Side-chain substitutions in a nanobody against a polyhydroxyalkanoic acid system protein

A phenylalanine on a helix, with acidic residues nearby, marked the site on the target, a polyhydroxyalkanoic acid system protein from Gammaproteobacteria. The binder was a 124-residue nanobody. All structures and binding outcomes described here were computed, and none was measured.

Target sequence: MSQQEQRVATIKISKQHNKPTEEIEELVDDLRNVLEGKYGCSCSRNGDELVIERRGVNGLVKLGDEKVDVDIKLGPMMGMFANQLKPFIEDQLDAHLNED

Starting nanobody: QVQLQESGGGLEQAGDSLRLSCAASGLTYFIIRMGWFRQAPGKEREFVAYILWSDGSTYYTNSVKGRFTISRDNAKNTVYLQMNSLKPEDTAVYYCARIASRRSVYRPGKIAYWGQGTQVTVSS

In silico complex, binder last:
Amino acid sequence: MSQQEQRVATIKISKQHNKPTEEIEELVDDLRNVLEGKYGCSCSRNGDELVIERRGVNGLVKLGDEKVDVDIKLGPMMGMFANQLKPFIEDQLDAHLNED
Amino acid sequence: QVQLQESGGGLEQAGDSLRLSCAASGLTYFIIRMGWFRQAPGKEREFVAYILWSDGSTYYTNSVKGRFTISRDNAKNTVYLQMNSLKPEDTAVYYCARIASRRSVYRPGKIAYWGQGTQVTVSS
């Protein structure tokens, strides 16, 4: 078996912000809407962390007071999913967290 | 990249109805909200309505509540704006938009994806 059959992709994004808790919760709601509804992920909240799980996807979003950190690991055969998910996450972080 | 195309504008009399359509194409796989803004001559572009793609929840500016209805057809990647009981003050160019955050309704300058606009004119 070749290493190309086991290739892992990673989405890692860190974004500074000064937004209040209410706006962070709006971001979480929008992320869960797409991840659970369209991509069949299970999203669970553990304090200031959002855990994202499905077959071939293991992700963590850390929801800090001054930054949000996204770390999503994608297994083999998830290339199209990765190509769609990264721009979505970047768009959502920009829409919710960028300065006015 | 998302491309949006409005249609259905026209010249109407006060009290009439008109239905606008907006078809989305291109990279449409992360649509979360679609909606409508309008711009009257000499005025800023203002929010009219949006619909959440996932559950069909709708939001309207106060001046159109009860008169306008937004709806969607997920299979066609299309949203509709049914405008009933038209008034001269509804005269504007209507723009379809892909809305990433509900707060973008207050800051349309942050919206990246707009249609080209369709003119609605309501005469008294």

Residues were numbered sequentially along each chain, without an antibody scheme. At the start, the nanobody's CDR1 lay against target V34 and F88, CDR2 reached target N33, and CDR3 faced a series of target carboxylates. Each mutant was made from, and compared with, the best design so far, called the parent sequence.

1. With A100T in CDR3, predicted affinity fell. The alanine had made a backbone hydrogen bond to target Q92, whereas threonine rested against target D91, Q92 and A95 without that bond. The branched side chain may have pushed the backbone out of position, and new contacts elsewhere did not compensate.

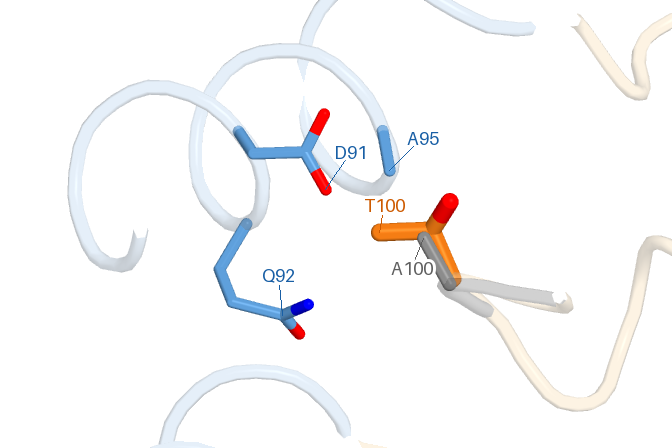
A100T beside target D91, Q92 and A95, with the old side chain gray, the new one orange and target residues blue. Each close-up shows one of several predicted models, with close polar atoms joined by dashes; only those that persist from model to model count as bonds in the text.

2. The mutant combining R33S in CDR1 and S101R in CDR3 was predicted to bind far worse. Nanobody R33 had formed a salt bridge with target D30, and S101 had lain against target A95 and H96. The mutant could not be placed reliably on the target. Lost charge, added bulk or both may have been responsible.

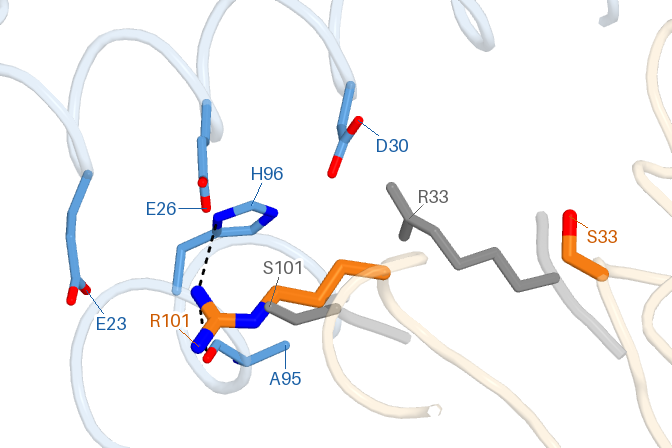
R33S and S101R, shown with target E23, E26, D30, A95 and H96.

3. T28P and F30A, both in CDR1, gave a mutant expected to be a stronger binder, and it became the parent sequence. Threonine had made no lasting contact, while proline grazed target N83, Q84 and P87. Phenylalanine had covered target V34 and F88, whereas alanine met target K38. Proline may have stiffened the loop, or removing the ring may have let it settle differently, but neither substitution was tested alone.

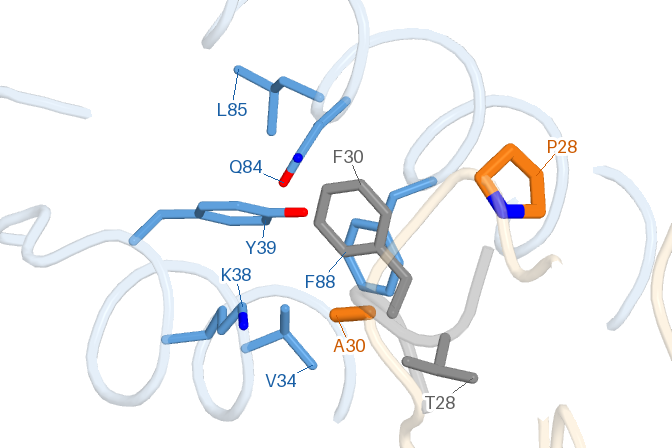
T28P and F30A among target V34, K38, Y39, Q84, L85 and F88.

4. Predicted affinity fell sharply with the CDR1 pair P28Q and R33N. No dependable complex emerged. Asparagine could not reproduce the arginine's salt bridge to target D30, although the loss of proline, which had only brushed the target, may also have contributed.

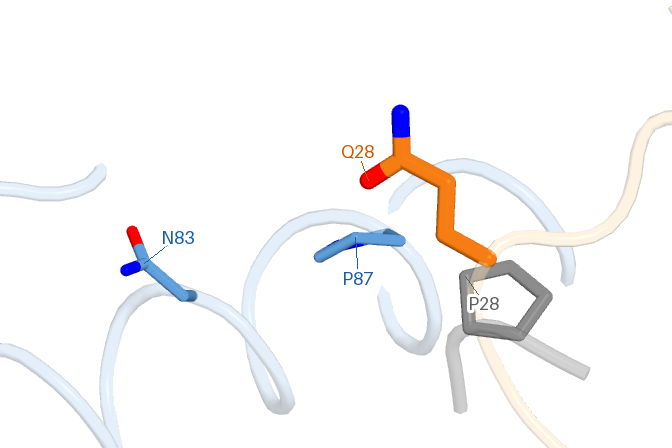
P28Q near target N83 and P87.

5. Together, I32M in CDR1 and R98K in CDR3 made what was expected to be a much weaker binder. Methionine kept the isoleucine's contacts with target D30 and V34 and extended to F88 and Q92, while lysine preserved the salt bridge to target D91. However, nanobody A100 lost its hydrogen bond to target Q92, and nanobody S101 left target H96. Either substitution might have disturbed this stretch of CDR3.

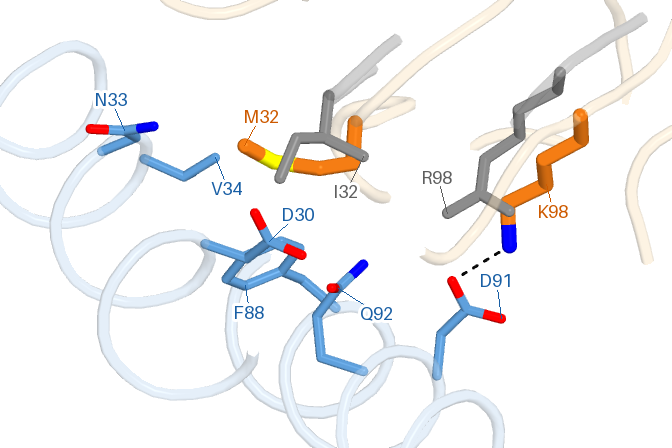
I32M and R98K, with target D30, N33, V34, F88, D91 and Q92.

6. R103Y in CDR3 lowered predicted affinity greatly. Arginine had lain against target E23 and paired with target E26, and tyrosine kept only the E23 contact. A neutral ring was probably a poor match for this cluster of glutamates.

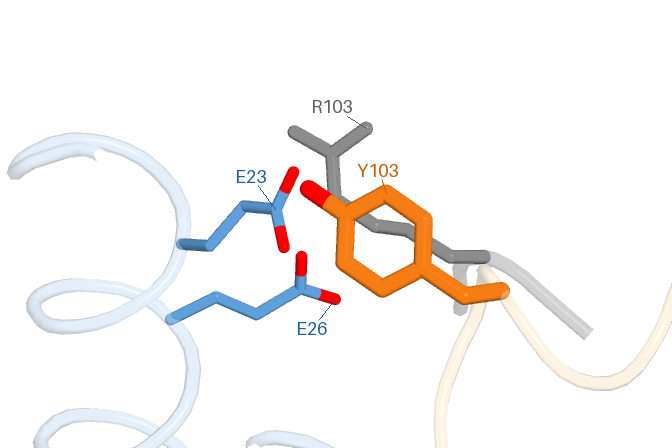
R103Y facing target E23 and E26.

7. The CDR1 mutant P28I was predicted to bind much worse. In place of the proline's faint contacts, the new residue made a backbone hydrogen bond to target K38, and the whole nanobody shifted. Its Y29 left target P87, F88 and D91 for Q84, while its A30 moved onto target F88. Proline thus appeared to matter through the loop shape that positioned its neighbor.

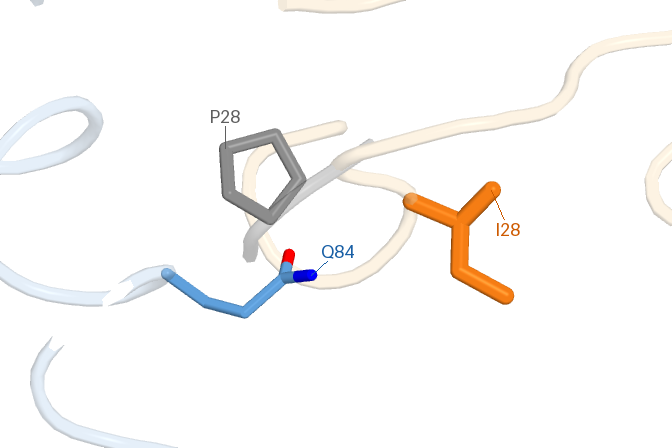
P28I near target Q84, with the old binder laid onto the new pose.

8. D55N in CDR2 left predicted affinity essentially unchanged, and the parent sequence was retained. Aspartate had no persistent partner, and asparagine only skimmed target N33, as befitted a peripheral position. Elsewhere, nanobody I32 and S101 gained contacts, while R103 lost its salt bridge to target E26 and approached the like-charged target K19. These changes may have offset one another.

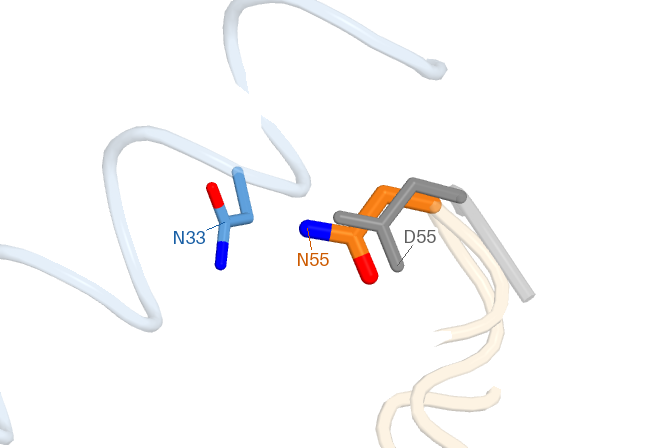
D55N beside target N33.

9. With Y29F and I32V in CDR1, the nanobody was expected to be a weaker binder. Phenylalanine kept the tyrosine's contacts with target P87, F88 and D91, but the shorter valine touched only target D30 and no longer reached V34. CDR3 also lost contacts with target Q92, H96 and D100. Reduced hydrophobic packing was a plausible cause, though its effect could not be separated from that of the missing hydroxyl.

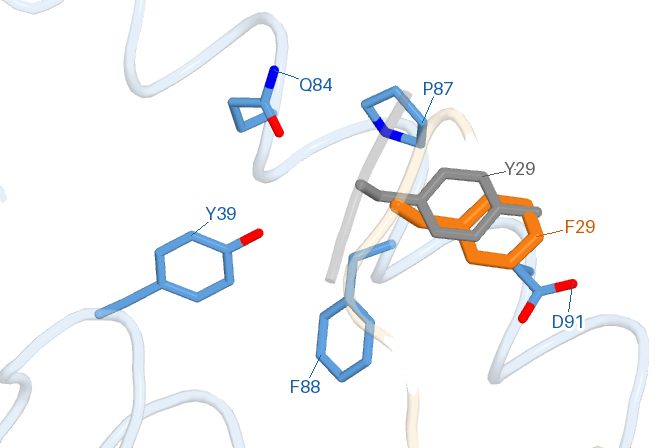
Y29F with target Y39, Q84, P87, F88 and D91.

10. For K110E in CDR3, predicted affinity dropped steeply. Lysine had formed a salt bridge with target D100, and the mutant had no trustworthy binding mode. The charge reversal presumably turned attraction to the target's acidic tail into repulsion.

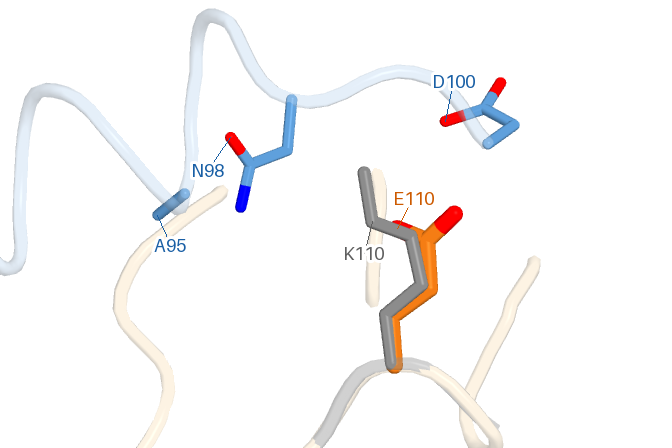
K110E near target A95, N98 and D100, with the mutant laid onto the earlier design's pose.

11. Predicted affinity rose with R102K in CDR3, and this mutant became the parent sequence. Like arginine, lysine lay against target E26 and formed a salt bridge with it. The positive charge was conserved, and the unchanged contacts did not explain the gain.

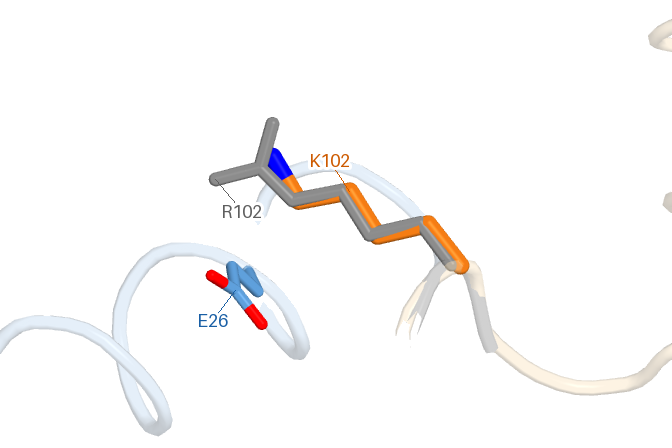
R102K opposite target E26.

12. S101G in CDR3 was expected to yield a far weaker binder. Serine had rested on target H96, whereas glycine made only glancing contact with target D30, A95 and H96. Removing the side chain probably loosened both the fit and the loop.

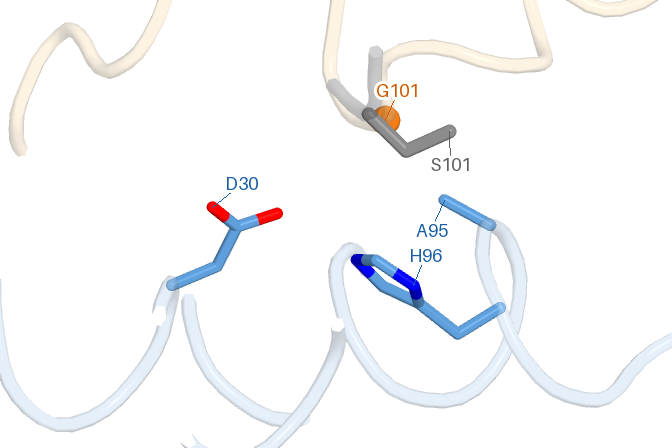
S101G near target D30, A95 and H96.

13. The nanobody carrying R33K in CDR1 was predicted to bind far worse. Although the charge was preserved, no reliable complex was obtained. Arginine's longer reach and flat, multiply hydrogen-bonding tip may have been needed to engage target D30. This would also fit the earlier serine and asparagine mutants at this position.

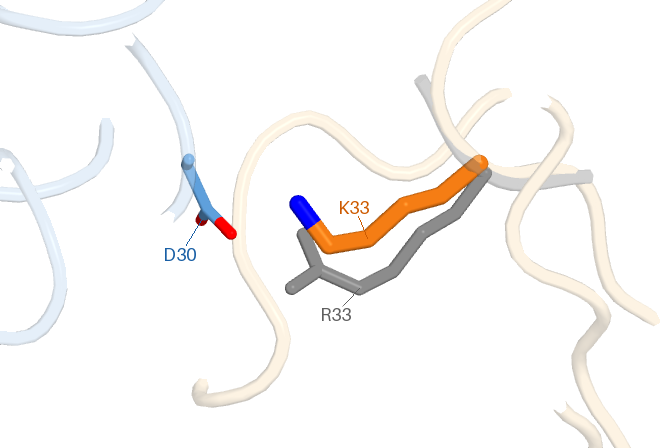
R33K beside target D30, with the mutant laid onto the earlier design's pose.

14. A large fall in predicted affinity followed I32Q in CDR1. Glutamine abandoned target D30 and V34, touching target F88 and Q92 and hydrogen-bonding to D91 instead. The polar contact apparently could not replace isoleucine's nonpolar fit. Together with the methionine and valine mutants, each of which carried a second substitution, this suggested that both shape and length mattered here.

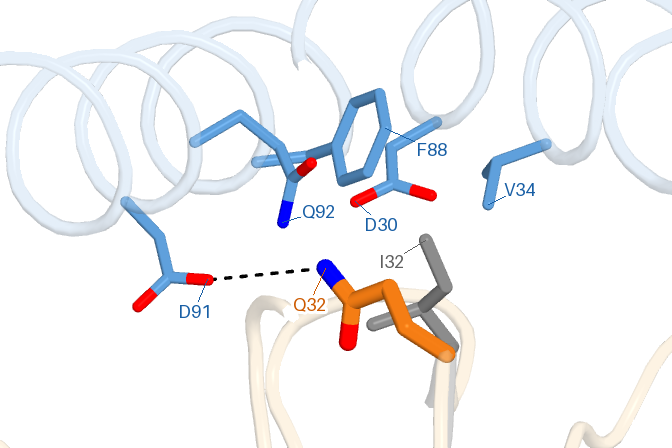
I32Q among target D30, V34, F88, D91 and Q92.

15. P28L in CDR1 with S101Y in CDR3 gave a mutant predicted to bind much worse. Its position on the target was uncertain. It lacked the proline beside target Q84 and P87 and carried a large ring where serine had met target H96. Both positions had already proved sensitive to single substitutions, so either could have been the cause.

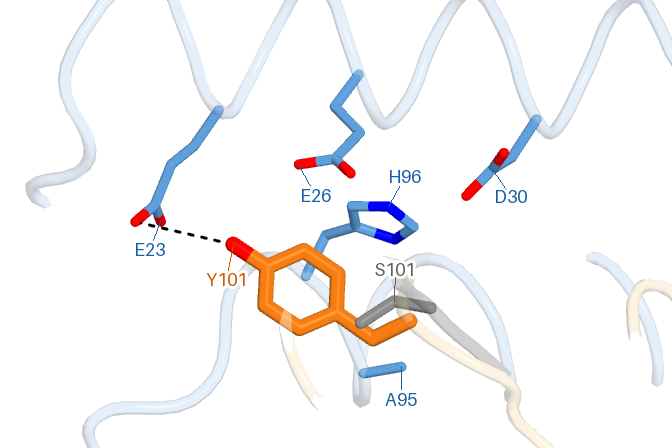
S101Y with target E23, E26, D30, A95 and H96.

16. Predicted affinity fell markedly when R98E and R107Y were combined in CDR3. The arginines had formed salt bridges with target D91 and D100, respectively, and without them no convincing complex was found. Reversing one charge and removing another probably spoiled the match to the acidic surface, in unknown shares.

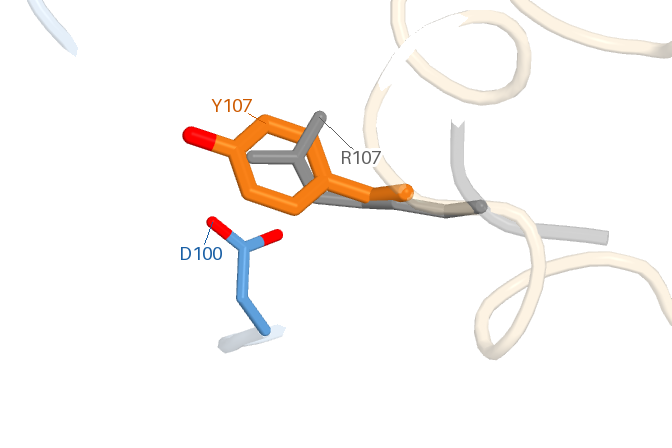
R107Y near target D100.

The best design overall was mutant 11, which carried T28P, F30A and R102K. It was predicted to bind far better than the starting nanobody, and its interface was modelled with confidence.

Final nanobody: QVQLQESGGGLEQAGDSLRLSCAASGLPYAIIRMGWFRQAPGKEREFVAYILWSDGSTYYTNSVKGRFTISRDNAKNTVYLQMNSLKPEDTAVYYCARIASKRSVYRPGKIAYWGQGTQVTVSS

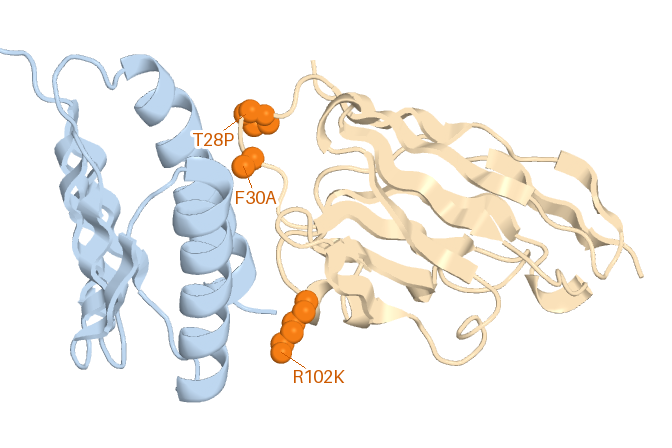
The final complex, with the target pale blue, the nanobody pale orange and the side chains that differ from the start as orange spheres.

The predictions favored a binder that met this target's carboxylates with positive side chains. In the final model, nanobody R33 paired with target D30, R98 with D91, K102 with E26, R103 with E22, E23 and E26, and R107 with D100. Nanobody K110 lay against target D100 and hydrogen-bonded to the E99 backbone. The choice of cation depended on position, with arginine preferred at 33 and lysine at 102.

Among the uncharged positions, the predictions favored nanobody Y29 against target P87, F88 and D91, preceded by proline and followed by alanine, which finally rested on target Y39. They favored isoleucine at 32 over target V34, and small side chains at 100 and 101, alanine and serine, beside target Q92 and H96. In CDR2, L52 and S54 met target N33, though neither was varied. The changes to avoid, by the same predictions, were removing or reversing the positive charges, replacing P28, putting a polar side chain at 32, enlarging A100, and replacing S101 with glycine or, less certainly, a bulky residue.